Point mutations in a minibinder against elongation factor P

The target is elongation factor P from Sphingomonadales.

Target sequence: MKRALSLAAALSAMLAAPLAAQSGAPLGTLPVGRYQCSLPGDASGPAWRDIDDMRFSIKNASRYLSPTGDGTYLMQGDELVFTRGPMKDQRYKRMGSSILRKLKSDGSLDRIRCVRIGPLQ

Starting minibinder sequence: SGELTNRLMLGIVDVLQNEPNPFKAAQKVKAEMEEFLRDVKDPKEREEGIEYLEDIAKYAPNPEIARAIEDFIRRVR

Predicted starting complex, target first:
Amino acid sequence: MKRALSLAAALSAMLAAPLAAQSGAPLGTLPVGRYQCSLPGDASGPAWRDIDDMRFSIKNASRYLSPTGDGTYLMQGDELVFTRGPMKDQRYKRMGSSILRKLKSDGSLDRIRCVRIGPLQ
Amino acid sequence: SGELTNRLMLGIVDVLQNEPNPFKAAQKVKAEMEEFLRDVKDPKEREEGIEYLEDIAKYAPNPEIARAIEDFIRRVR
Repeated sequence: MKRALSLAAALSAMLAAPLAAQSGAPLGTLPVGRYQCSLPGDASGPAWRDIDDMRFSIKNASRYLSPTGDGTYLMQGDELVFTRGPMKDQRYKRMGSSILRKLKSDGSLDRIRCVRIGPLQ
Repeated sequence: SGELTNRLMLGIVDVLQNEPNPFKAAQKVKAEMEEFLRDVKDPKEREEGIEYLEDIAKYAPNPEIARAIEDFIRRVR
């Protein structure tokens, strides 16, 4: 019975990507206010169709409110993640000063966008 | 109310934006957490703040900050 030692030290990967993806972006906050979410509309109707159930408010540096309860959030660089509460694990990418695009579970962009529409009520 | 938890997060963000040395940043974050613990009186707000610190450590890839937070949580929980 012979067991040859495997030399598969293939290096590879040279995915220097680790360096490009090093330490995470700094933590920050999202502007306080009310956010409305929408989908693109049909060509024959409004450009956007509101999705009221997805609306939320950012209350301060740590907390949000949604139609079904409140929780906490974090901003890391341009990525928003809801960490607790009804929206837990939802992630968004900030695409401008007031526009967020929802991320799918695989990290790709969804068609849903959310925009800040005003101050807290 | 959550006012002390909000102050804690604002303080941590300010440290991370203004202190590039990771060891000095960790010391300043520790000071923010100690101030929170000294000032919080409501046990519910105390636990909510600690839970939020767990989230910050999970998402803060700077290892010195994450370690400082994890050590603090271990000591006070």

All structures are computed, and changes in binding are judged by a model's scoring of the interface rather than by experiment.

The first candidate carries P61L in a binder loop, where the proline rests against target G24. It scores level with the starting sequence, which remains the working design. The leucine contacts target S23 instead. Elsewhere, binder V13 and Q17 pick up contacts with target L27, while the backbone of binder Y59 loses its hydrogen bond to target Q76. These shifts may offset one another or may simply matter little.

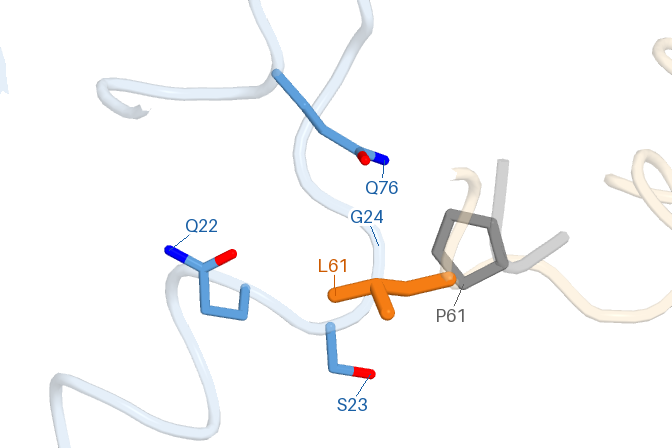
P61L beside target Q22, S23, G24 and Q76, with the old side chain in gray, the new one in orange and target residues in blue. Each close-up shows one of several predicted models, with close polar atoms joined by dashes; the discussion ignores those that don't recur across predictions.

L16T shortens a leucine in binder helix 1 that lies against L27 in a target loop. The mutation is predicted to boost binding greatly, and this candidate becomes the working design. T16 keeps the L27 contact, adds target P26 and hydrogen bonds to the L27 backbone. Binder V13 and P61 also meet L27, and binder Q17 hydrogen bonds to its backbone. Loops often leave backbone polar groups available, so a small side chain that offers both a hydroxyl and a methyl group probably suits this site better than a purely nonpolar one.

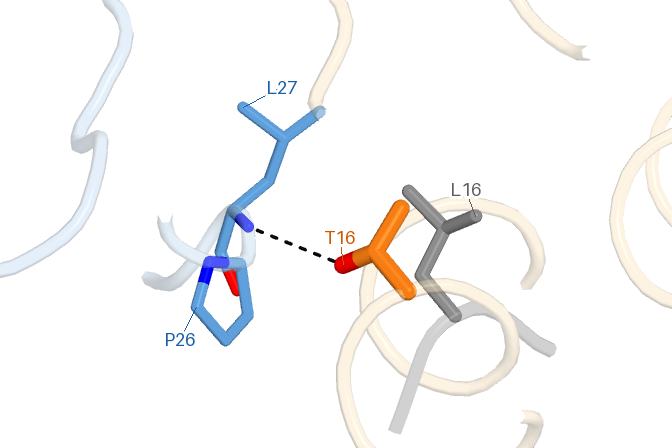
L16T with target P26 and L27.

Earlier in helix 1, N6 sits against target N60 and hydrogen bonds to the backbone of target A61. With N6R, the candidate scores far below the working design. The arginine only grazes N60 and A61, the hydrogen bond is gone, and binder Y52 loses contact with target T72. A side chain this long probably cannot settle into the space that asparagine occupies.

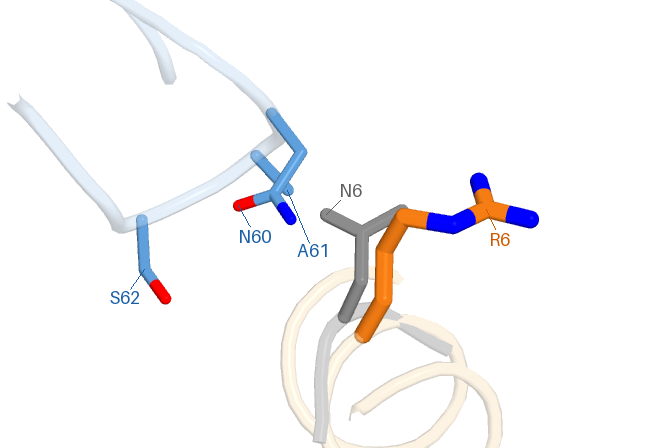
N6R with target N60, A61 and S62.

P63R replaces a proline in binder helix 4 that has no persistent contact with the target. Predicted binding is essentially unchanged, and the mutation is not kept. The arginine finds no stable partner either, which suggests that the position lies outside the interface.

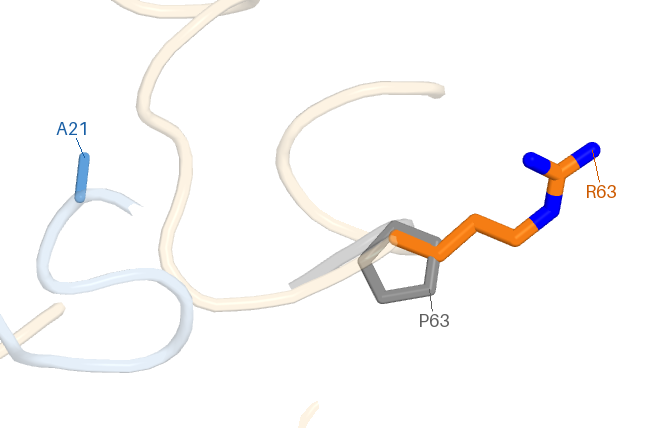
P63R shown with target A21.

L10W puts tryptophan in place of a helix 1 leucine that touches target A61. This candidate is greatly inferior by the score. W10 still contacts A61 and also reaches target T29, so lost contacts do not explain the result. The rigid, bulky ring may be hard to accommodate between these target loops.

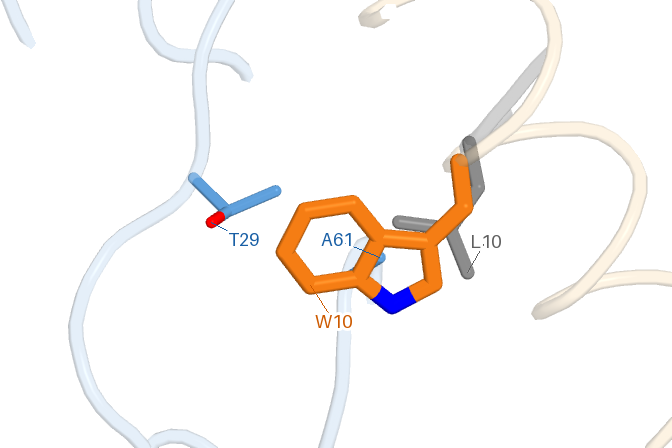
L10W with target T29 and A61.

In binder helix 3, E51 lies along target R84, forming a salt bridge and a hydrogen bond from its own backbone. The charge reversal E51R leaves the score about where it was, and glutamate stays. R51 preserves the packing and the backbone hydrogen bond but places a positive charge near R84. The salt bridge therefore seems to contribute little, as is common for charge pairs exposed to water.

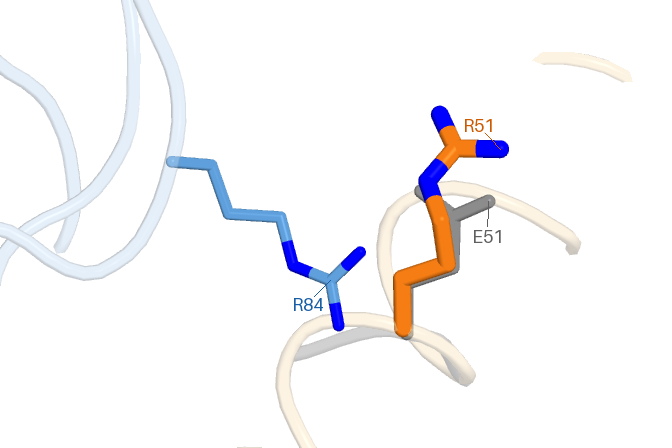
E51R alongside target R84.

N62V alters a binder loop residue that makes no lasting contact with the target. The candidate is comparable to the working design and is not adopted. Valine likewise stays clear of the target, so the switch from polar to nonpolar presumably has nothing to act on.

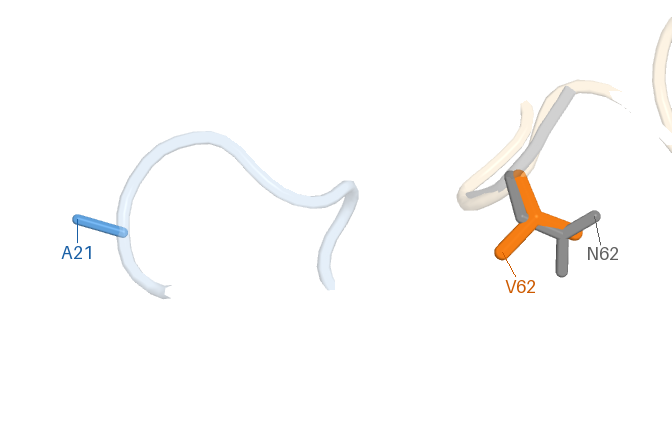
N62V shown with target A21.

L10M exchanges the binder leucine against target A61 for methionine. No appreciable change in binding is predicted, and L10 is retained. M10 makes only glancing contact with A61. Taken with L10W, this suggests that looser packing by a flexible side chain is tolerated here much better than added bulk.

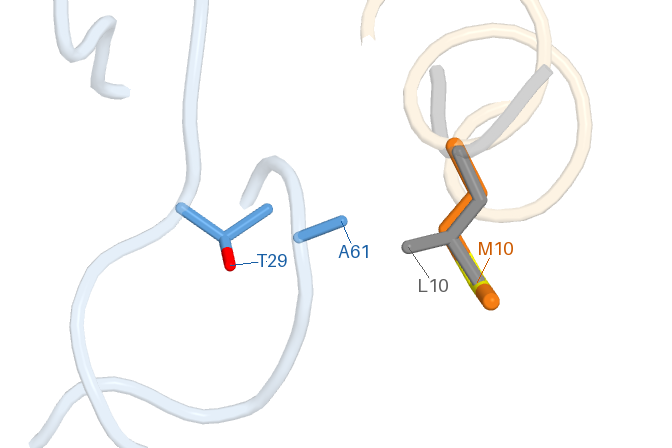
L10M with target T29 and A61.

Binder Q17, in helix 1, hydrogen bonds to the backbone of target L27 in the working design. Q17F is predicted to diminish binding. The phenylalanine rests on target P26 but has no polar group with which to keep the hydrogen bond. The new nonpolar contact apparently does not make up for it, consistent with this loop favoring polar partners for its backbone.

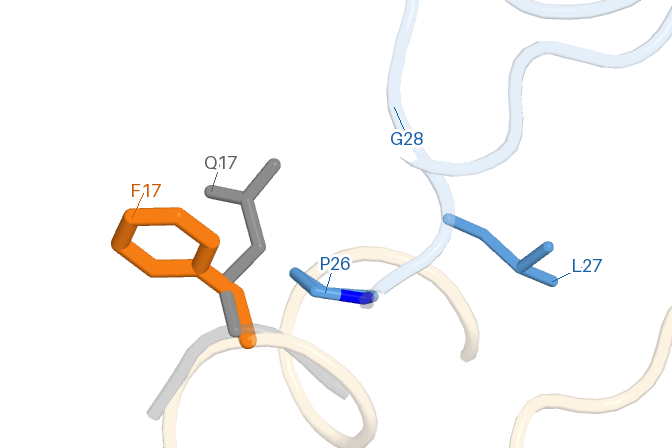
Q17F beside target P26, L27 and G28.

N6Y introduces an aromatic ring where the binder asparagine engages target N60 and the A61 backbone. The score falls far below that of the working design. Y6 touches A61 but gives up N60 and the hydrogen bond, and binder Y52 separates from target S62 and T72. As with arginine, a large side chain appears to disturb both its own site and the packing of helix 3.

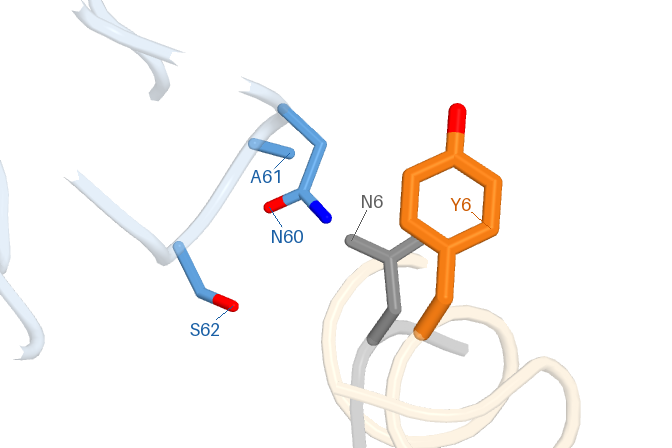
N6Y with target N60, A61 and S62.

T16I changes the binder threonine that contacts target P26 and L27 and hydrogen bonds to the L27 backbone. By the score, the result is markedly inferior. I16 still touches P26 and L27, but the hydrogen bond disappears, as does the contact between binder P61 and L27. Both side chains branch at the beta carbon, so the comparison points to the hydroxyl as the likely source of threonine's advantage, although its smaller size may also help.

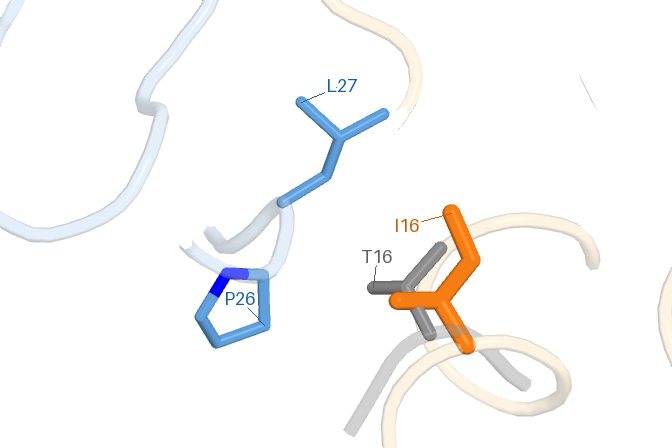
T16I with target P26 and L27.

N6K substitutes lysine for the binder asparagine that meets target N60 and the backbone of A61. A large loss of binding is predicted. K6 holds no consistent contact with the target. Its positive charge could play a part, but neutral tyrosine also fares very poorly, making excess size the simpler common explanation.

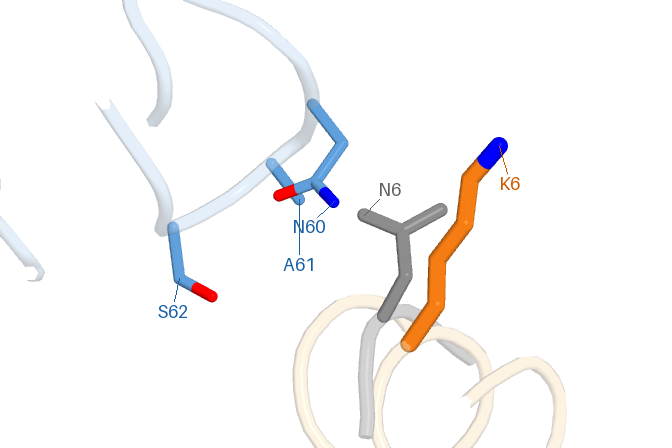
N6K with target N60, A61 and S62.

E54, in binder helix 3, forms a salt bridge with target R84. The E54V candidate scores on a par with the working design and is not carried forward. Valine cannot form the charge pair and merely brushes R84. This bridge also seems dispensable, perhaps because binder E51 and D55 still pair with the same arginine.

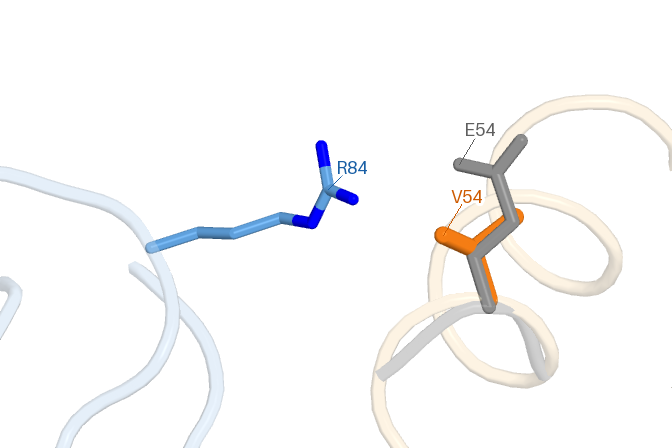
E54V alongside target R84.

E54W replaces the same glutamate, the partner of target R84, with a large aromatic residue. The score again shows no real difference, and E54 stays. The tryptophan establishes no lasting target contact. Tolerance of such different side chains suggests a position at the rim of the interface, with room to point away.

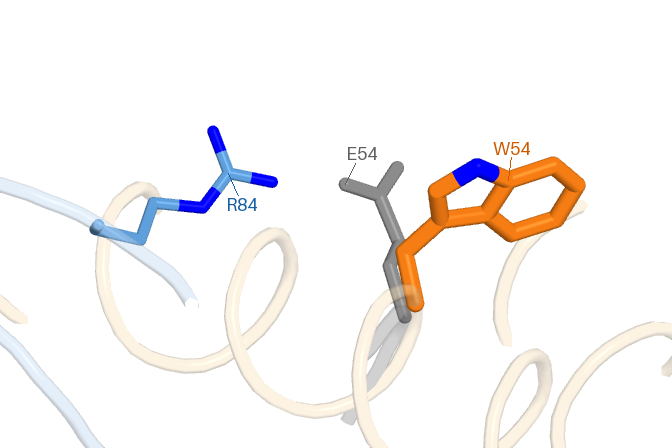
E54W alongside target R84.

N6D converts the amide that contacts target N60 and the A61 backbone into a carboxylate of nearly the same shape. Predicted binding holds steady, and the working design keeps asparagine. D6 reproduces both the packing against N60 and the hydrogen bond to A61. A compact side chain seems to fit here even when negatively charged.

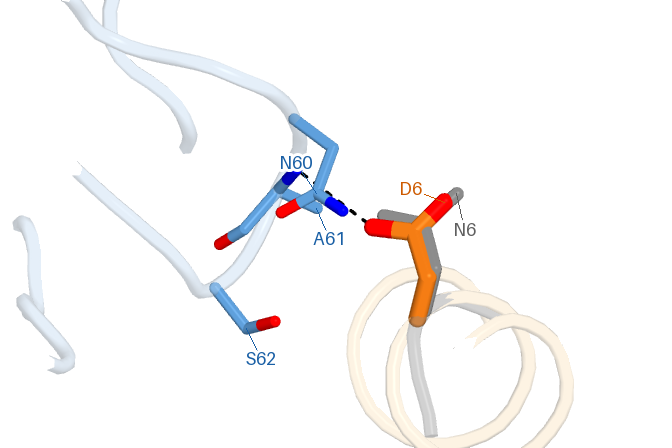
N6D with target N60, A61 and S62.

Y52L changes a helix 3 tyrosine that lies across target S62, T72 and L74 and hydrogen bonds to the backbone of target Y73. This candidate is superior by the score and becomes the working design. L52 retains only the S62 contact. Binder D55 now packs against target R84, while binder P61 loses contact with target L27. The contacts do not readily explain the gain, though the smaller side chain may let helix 3 sit more comfortably against the target strands.

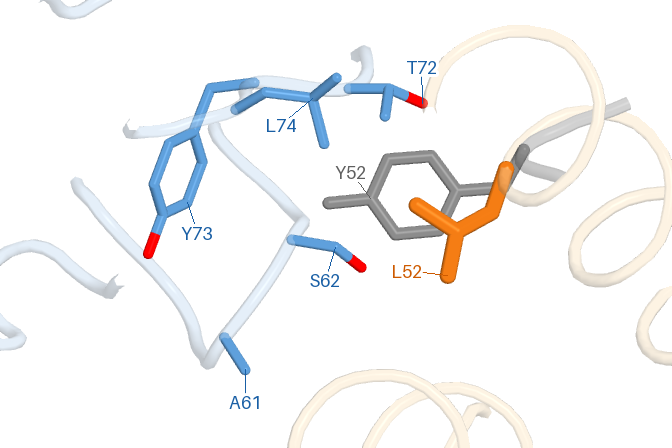
Y52L among target A61, S62, T72, Y73 and L74.

Further along helix 3, Y59 rests on target L74 and V81, and its backbone hydrogen bonds to target Q76. Y59I scores about the same as the updated working design and is not kept. I59 packs against L74 and Q76, without the V81 contact or the hydrogen bond. Nonpolar cover for L74, which either residue supplies, may be sufficient here.

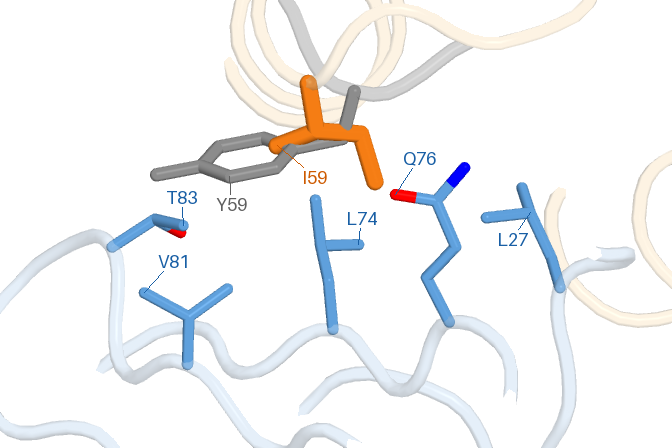
Y59I among target L27, L74, Q76, V81 and T83.

N6V places a small nonpolar residue where the binder asparagine touches target N60 and hydrogen bonds to the A61 backbone. The mutation is predicted to leave binding much as it is, and N6 is retained. Valine keeps the N60 contact without the hydrogen bond. Since valine and aspartate are tolerated while arginine, tyrosine and lysine are not, compact packing against N60 appears to matter more than that bond.

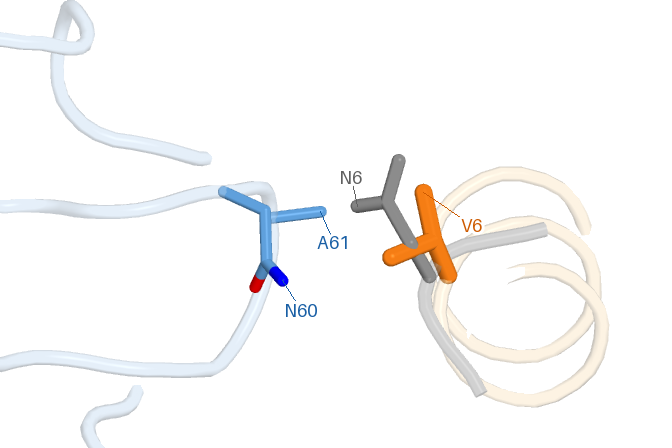
N6V with target N60 and A61.

The best design overall is L16T/Y52L, which scores far above the starting sequence and has a confidently predicted interface. In its modelled complex, binder I56 also contacts target L27, and binder P61 and target G24 are joined by a backbone-to-backbone hydrogen bond.

Final sequence: SGELTNRLMLGIVDVTQNEPNPFKAAQKVKAEMEEFLRDVKDPKEREEGIELLEDIAKYAPNPEIARAIEDFIRRVR

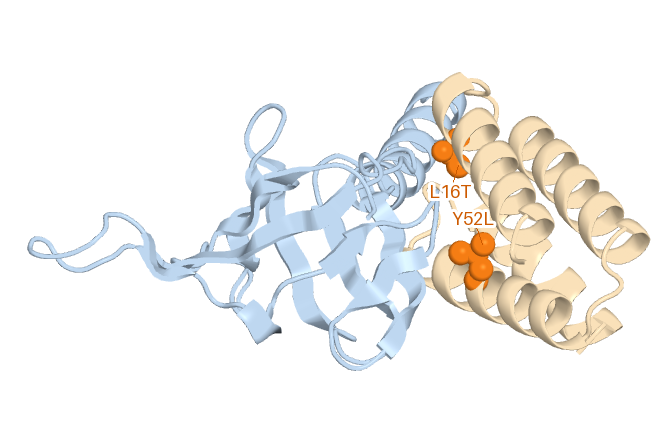
The whole final complex, with the target in pale blue, the binder in pale orange and the side chains changed by L16T/Y52L as orange spheres.

The predictions favor a binder whose helix 1 follows the target loops at P26 to G28 and N60 to S62. The clearest preference is for threonine at binder position 16, where it both packs and hydrogen bonds to the target L27 backbone, supported by a polar residue such as glutamine at 17. Position 6 calls for a compact side chain (asparagine, aspartate or valine), and position 10 for a medium nonpolar one (leucine or methionine). Binder M9 and V13 add nonpolar packing but are not varied here.

On helix 3, the predictions favor leucine over tyrosine at 52 and accept tyrosine or isoleucine at 59, over target L74. Acidic binder residues surround target R84, yet E51 and E54 can each be replaced singly with little predicted effect; D55, which also engages target T83, is untested. The mutations tried at binder positions 61 to 63 make little difference. The changes to avoid, by these predictions, all lie on helix 1: long or bulky residues at 6, tryptophan at 10, and nonpolar replacements at 16 or 17 that give up hydrogen bonding to the target backbone.